Biochemist: The target is immunity protein 8 of a polymorphic toxin system from Pleionea: MNDLSLGCADSYPVHDVYTFSDDIERIRVCDHDFEPAIDVHEPAKDGWHGFCLMYHCNLEWCDTEFKIEDLDELIVLLETGAEKAQPSYFDRENCYSLIVFLKEAKSKNRSVSVLKE

The starting nanobody, numbered sequentially along its chain, is: QVQLQESGGGLVQPGGSLRLSCAASGSVSSISSNGWYRQAPGKQRELVAAIFPGDFTYYADSVKGRFTISRDNAKNTVYLQMNSLKPEDTAVYYCTADVLDEGKDYWGQGTQVTVSS

Folding the sequences together gives this model.
Amino acid sequence: MNDLSLGCADSYPVHDVYTFSDDIERIRVCDHDFEPAIDVHEPAKDGWHGFCLMYHCNLEWCDTEFKIEDLDELIVLLETGAEKAQPSYFDRENCYSLIVFLKEAKSKNRSVSVLKE
Amino acid sequence: QVQLQESGGGLVQPGGSLRLSCAASGSVSSISSNGWYRQAPGKQRELVAAIFPGDFTYYADSVKGRFTISRDNAKNTVYLQMNSLKPEDTAVYYCTADVLDEGKDYWGQGTQVTVSS
């Protein structure tokens, strides 16, 4: 099992850490690597859907792995968000590393789960 | 819609070089990132290289230092320069393009690279 920890993922307890896992590999990213790319997106009139519903509204985040239902959707959210994200602390290169992890998993037909630590 | 056409594959001896090209047509201004995947017979497809906005690049460990991805936006063409080729690089190589506005990726039909004495 290959583990990759990026940037501020080792900055406990200052930053939230997310672990994305498939059956074989995992990548740990922190809030600065990931959240600005998701946060640029706005909810639909009837609320959040898809990955953003899980991200913004999940009452049971802690200690529970959630399967990502649509990797294509998440990849697109991250790519579009990485181009639009404005905070200077956003680590765009680490976000692209997460996107690569997701693309690799997709190309091998592997499911990916996410855990907020 | 985007259409992708690979070219530049062929037979080469170990240690040789090839340059693959991927010409894009259609709605090419919508392309955000490009990639190259390969698939050898009986193997799973793998991501070999990717290029993101701002010219951030990714390479698989197996090709780092030997392969270079680049793109020429004036020609709407993505390249993969492959140096120091090994028999293990034998595969069909596919180029891809991610299109932001459609939330889709597009794939070429592939070009064969064979590295053999």

Structural biologist: Every structure and binding outcome here is computed, not measured.

Biochemist: True or false: P53N/Y58V/L100H binds less tightly than the starting design.

Structural biologist: True, it is predicted to bind far less tightly. In the binder's CDR2, Pro53 originally rests on target Glu83 and Tyr96, and Tyr58 on target Val100. In its CDR3, Leu100 lies against target Glu79 and Thr80. The variant has no reliable placement, so no single replacement can be blamed.

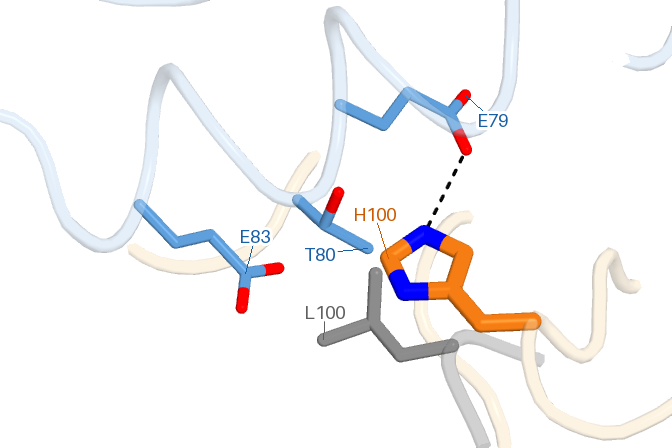
L100H beside target Glu79, Thr80 and Glu83, with the old side chain gray, the new one orange and target residues blue. Each close-up shows one of several predicted models, with close polar atoms joined by dashes; the discussion ignores those that don't recur across predictions.

Biochemist: Does binding get worse or better with F56V?

Structural biologist: Worse, the prediction says. Binder Phe56, in CDR2, spans target Glu93 and Tyr96, while valine reaches only Tyr96. The ring's breadth probably matters, and a new hydrogen bond from binder Gln44 to target Arg110 does not compensate.

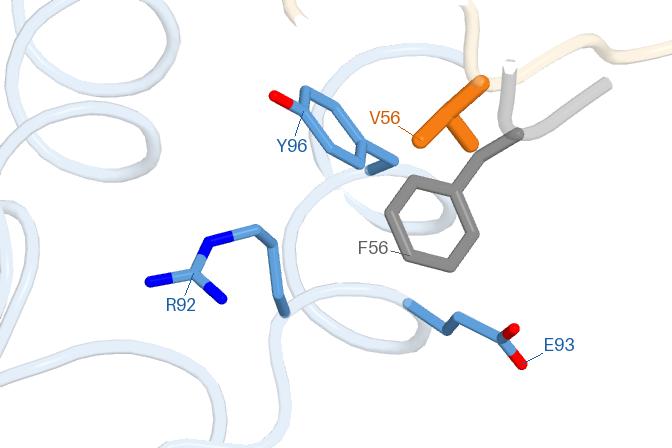
F56V with target Arg92, Glu93 and Tyr96.

Biochemist: Is S33D/F52V/D105Y an upgrade?

Structural biologist: No, a large predicted downgrade. In the incumbent, CDR1's Ser33 hydrogen-bonds to target Glu79, CDR2's Phe52 covers target Tyr96, Ile99 and Val100, and CDR3's Asp105 pairs with target Lys106. Charge repulsion, reduced packing and a lost salt bridge are all plausible, but the variant's pose is too uncertain to tell.

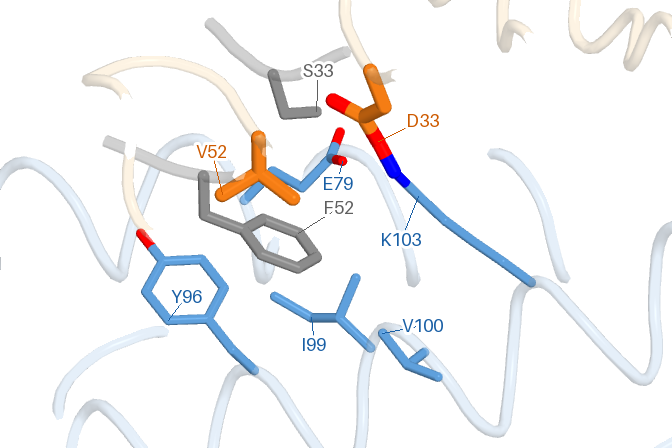
F52V and S33D with target Glu79, Tyr96, Ile99 and Val100.

Biochemist: Does F52L/F56T/D98S weaken binding?

Structural biologist: Yes, severely, in the model, and no dependable pose emerges. The binder gives up both rings around target Tyr96, along with the salt bridge from CDR3's Asp98 to target Lys103. Their separate costs are unknown.

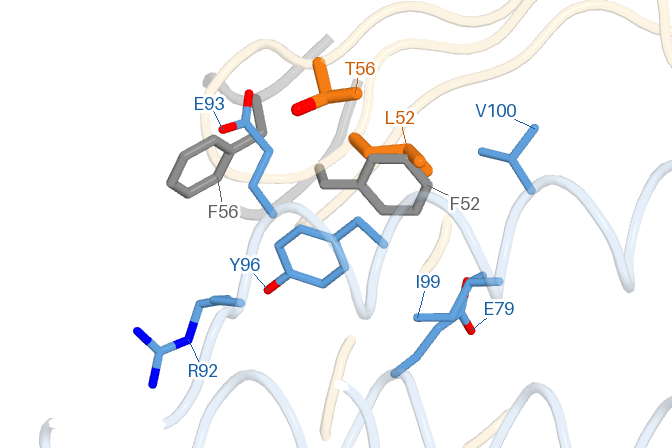
F52L and F56T with target Glu93, Tyr96, Ile99 and Val100.

Biochemist: Up, down or flat: how does F56I/D98W/L100F affect binding?

Structural biologist: Far down, as computed. The binder loses its Phe56 ring and takes two bulky side chains where Asp98 and Leu100 meet target Glu79. Crowding is possible, but there is no trustworthy pose to check.

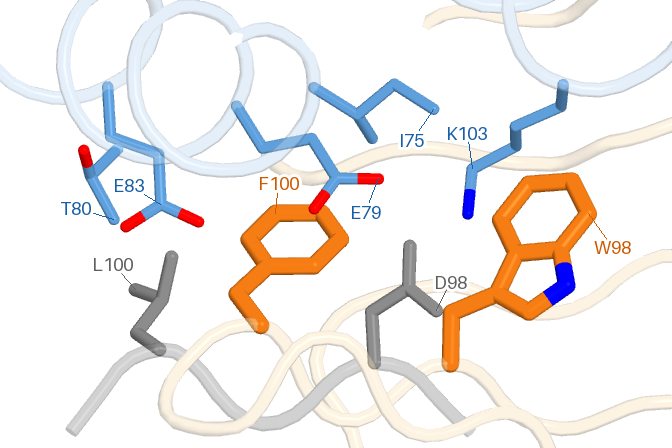
L100F and D98W with target Glu79, Thr80 and Lys103.

Biochemist: True or false: F52L alone binds less tightly than the incumbent.

Structural biologist: True, binding is expected to weaken. Binder Leu52 keeps target Tyr96 and Ile99 but loses Val100. Leucine is hydrophobic too, yet apparently covers this patch less well than a flat ring.

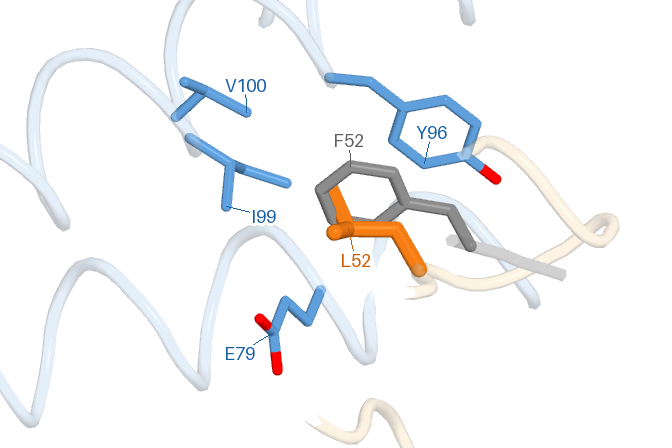
F52L with target Tyr96, Ile99 and Val100.

Biochemist: Is binding worse or better with L100T/G103R/D105E?

Structural biologist: Better, by prediction, and this becomes the incumbent. All three sit in CDR3. Binder Thr100 touches target Val76 and Thr80, where leucine touched Glu79 and Thr80. Binder Gly103 only grazed target Val76, but arginine lies along Glu73, Val76 and Leu77 and forms a salt bridge with Glu73. Binder Glu105 keeps the bridge to target Lys106 and adds one to Lys103, despite approaching the like-charged Asp72. This step alone cannot divide the credit.

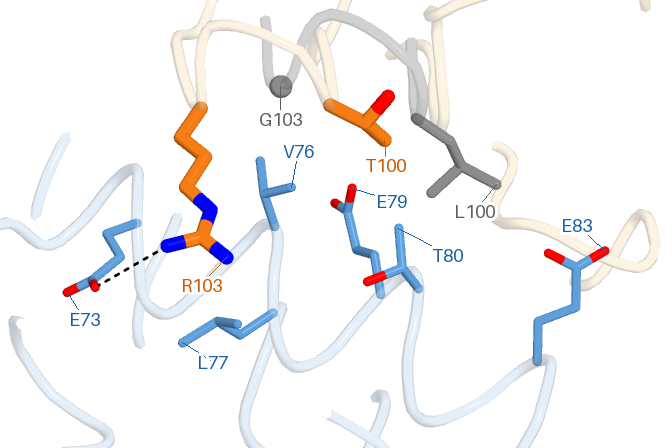
L100T and G103R with target Glu73, Val76, Leu77 and Thr80.

Biochemist: Is the reversion E105D an upgrade?

Structural biologist: No, a steep downgrade in the prediction. The shorter binder Asp105 still pairs with target Lys106 and remains near Asp72, but misses Lys103. Binder Thr100 also leaves target Thr80, and binder Arg103 leaves target Val76. Glutamate's extra reach seems to help hold this loop in place.

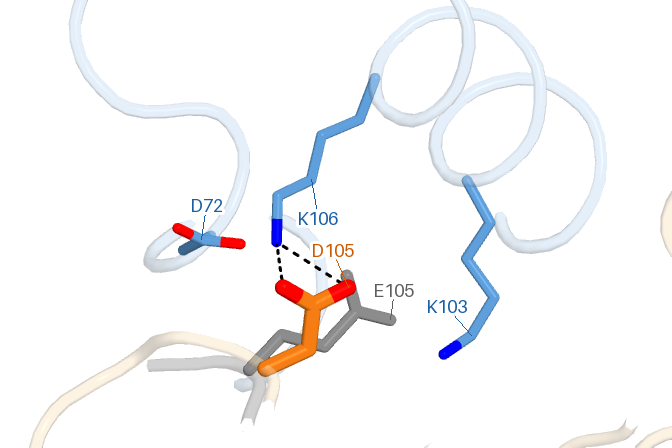
E105D with target Asp72, Lys103 and Lys106.

Biochemist: Does D98G weaken binding?

Structural biologist: Yes, the modelled loss is large. Binder Asp98 packs against target Glu79, despite their shared charge, and pairs with target Lys103. Glycine removes the repulsion, but also the salt bridge and nearly all the packing. It probably leaves a gap and may loosen the loop.

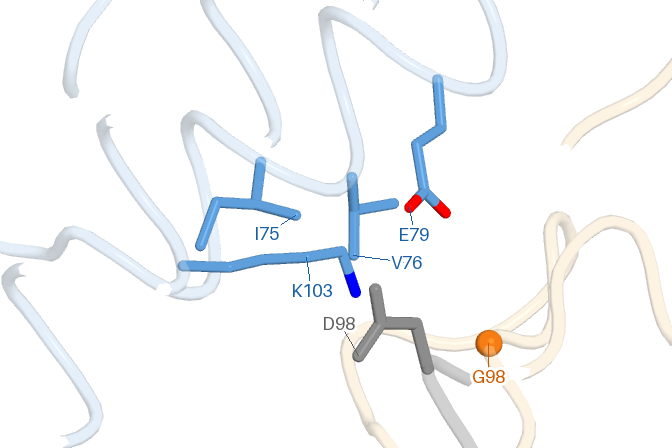
D98G with target Val76, Glu79 and Lys103.

Biochemist: Up, down or flat for D98F?

Structural biologist: Up, as predicted, giving a new incumbent. Binder Phe98 gives up the salt bridge but spreads over target Val76, Glu79 and Thr80. Filling this space without a negative charge is the likely benefit. Elsewhere, binder Ser32 trades its hydrogen bond with target Glu79 for packing against Glu83. The framework gains hydrogen bonds from Gln44 to the backbone of target Lys108, and from the Arg45 backbone to target Ser107.

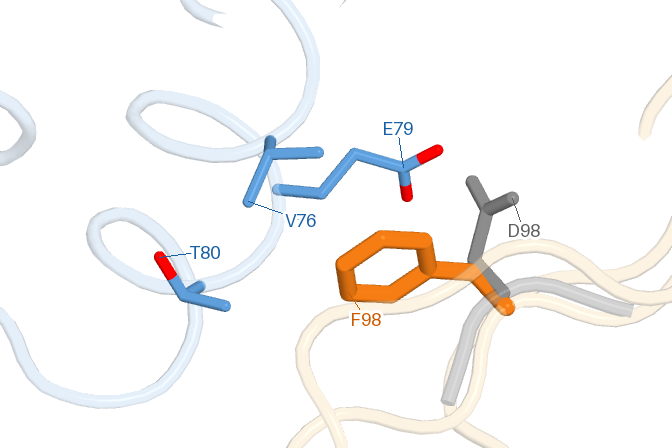
D98F with target Val76, Glu79 and Thr80, the old binder laid onto the new pose.

Biochemist: True or false: F52L/Y58G/E105D binds less tightly than the incumbent.

Structural biologist: True, far less tightly in the model, and the pose shifts. Binder Leu52 retains the ring's partners this time, but Gly58 hardly reaches target Val100 and lacks the hydrogen bond Tyr58 now makes to target Glu104. Binder Asp105 pairs with target Lys106 instead of Lys103, and binder Gln44 lets go of target Lys108. F52L and E105D each hurt alone, so the share due to Y58G is unclear.

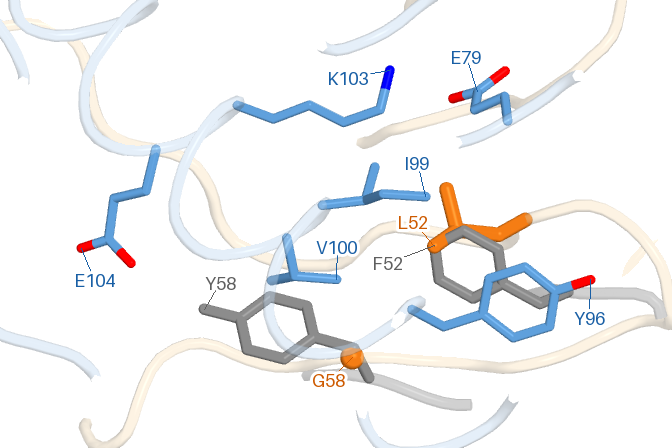
F52L and Y58G with target Tyr96, Ile99, Val100 and Glu104.

Biochemist: Does E102D make binding worse or better?

Structural biologist: Most likely neither, going by the prediction. Neither acid at this CDR3 position keeps steady contact with the target. Binder Arg103 loses the packing it now has on target Thr80, at no evident cost. The incumbent stays.

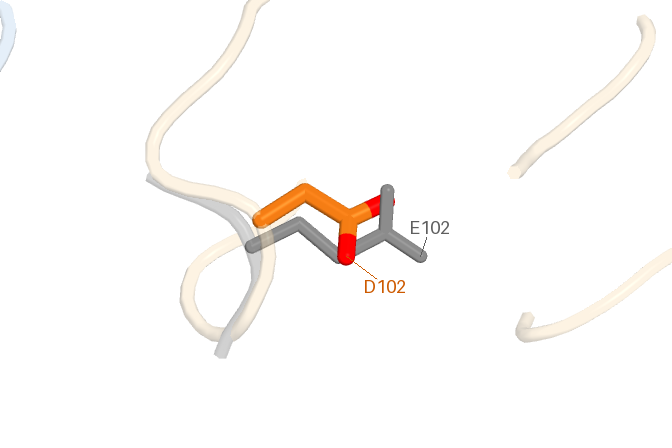
E102D, with no target residue close enough to draw.

Biochemist: Is V28T an upgrade?

Structural biologist: No, more of a predicted sidegrade, and it is not kept. Neither valine nor the similarly shaped threonine engages the target from this CDR1 position, so the added hydroxyl presumably has little to offer.

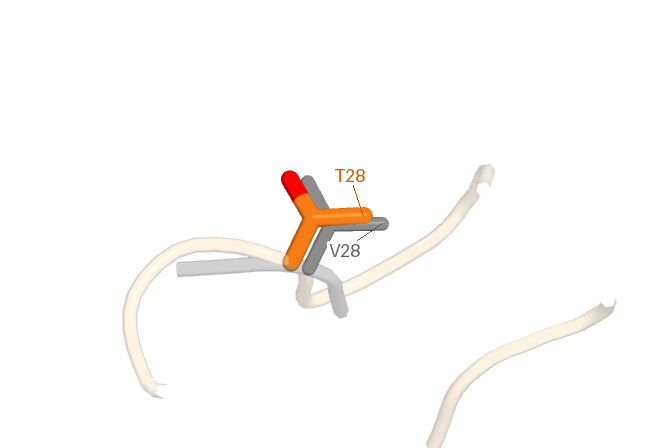
V28T, with no target residue near enough to show.

Biochemist: Does P53A/F98G/T100S weaken binding?

Structural biologist: Yes, a large drop is expected. Binder Ala53 keeps target Glu83 but swaps packing on Tyr96 for a backbone hydrogen bond, and binder Ser100 still touches target Thr80. Binder Gly98 only brushes target Val76 and Glu79, while binder Arg103 loses its hold on target Thr80. Given D98G, the missing ring is a likely contributor, though it is not isolated here.

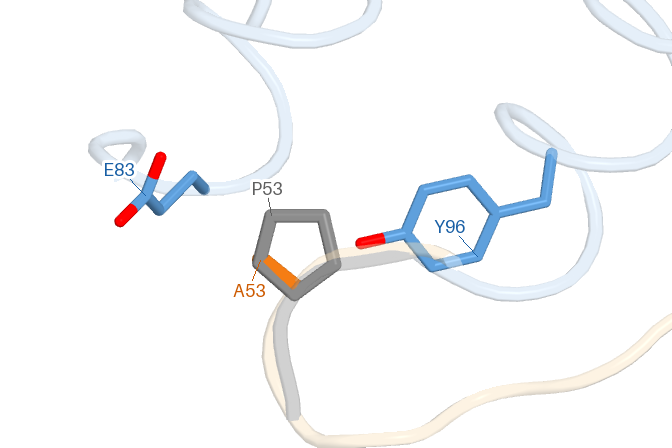
P53A with target Glu83 and Tyr96, the old binder laid onto the new pose.

Biochemist: Up, down or flat with F52I/P53D/F56E?

Structural biologist: Sharply down in the prediction, with no credible pose. All three original CDR2 residues pack against target Tyr96. The variant removes both aromatics and puts acids at positions that face target Glu83 and Glu93, so lost packing and repulsion may combine.

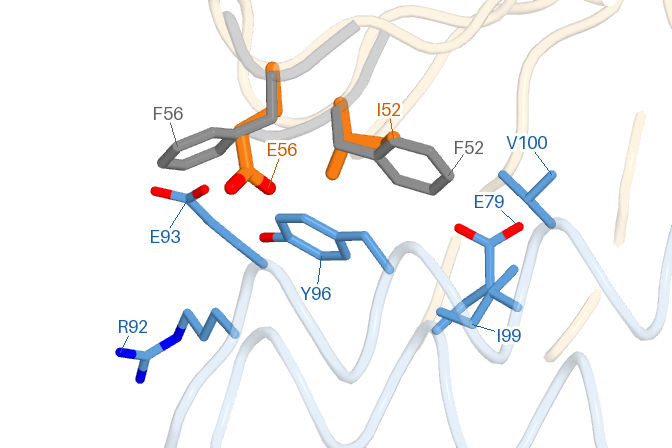
F52I and F56E with target Glu93, Tyr96, Ile99 and Val100, the variant laid onto the incumbent's pose.

Biochemist: True or false: F98Y binds less tightly than the incumbent.

Structural biologist: True, the computed binding is far weaker. Binder Tyr98 keeps target Glu79 and hydrogen-bonds to Thr80, but no longer packs against Val76 or Thr80. Binder Arg103 loses both its hydrogen bond and its packing with target Thr80. The hydroxyl may displace the ring and compete for that threonine, a cost that a new hydrogen bond from binder Thr100 to target Glu83 does not offset.

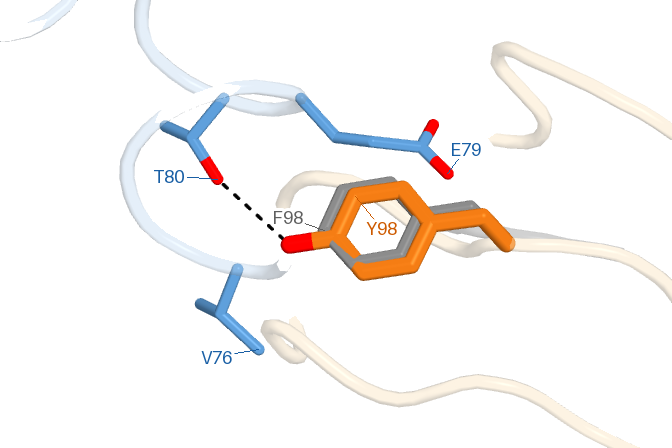
F98Y with target Val76, Glu79 and Thr80.

Biochemist: Which design is best overall?

Structural biologist: The one carrying D98F/L100T/G103R/D105E, predicted to bind far better than the start: QVQLQESGGGLVQPGGSLRLSCAASGSVSSISSNGWYRQAPGKQRELVAAIFPGDFTYYADSVKGRFTISRDNAKNTVYLQMNSLKPEDTAVYYCTAFVTDERKEYWGQGTQVTVSS

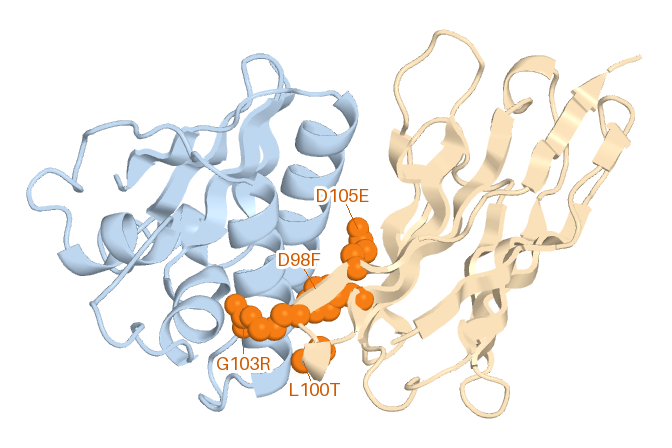
The whole final complex, with the target pale blue, the binder pale orange and the side chains that differ from the start as orange spheres.

Biochemist: What does this target want from a binder?

Structural biologist: The predictions favor covering two helical patches. Target Glu93, Tyr96, Ile99 and Val100 suit phenylalanines at binder positions 52 and 56, flanked by Pro53 and Tyr58. Target Val76, Glu79 and Thr80 suit a phenylalanine at binder position 98, supported by Thr100 and Arg103, although those two are never changed singly. Binder position 105 favors glutamate, long enough to reach target Lys103. Hydrogen bonds from binder Ser33 to target Glu79, and from the framework to target Ser107 and Lys108, complete the interface.

Conservative replacements at binder positions 28 and 102 make little predicted difference. The predictions argue against smaller aliphatic residues at 52 or 56, aspartate at 105, and either glycine or tyrosine at 98.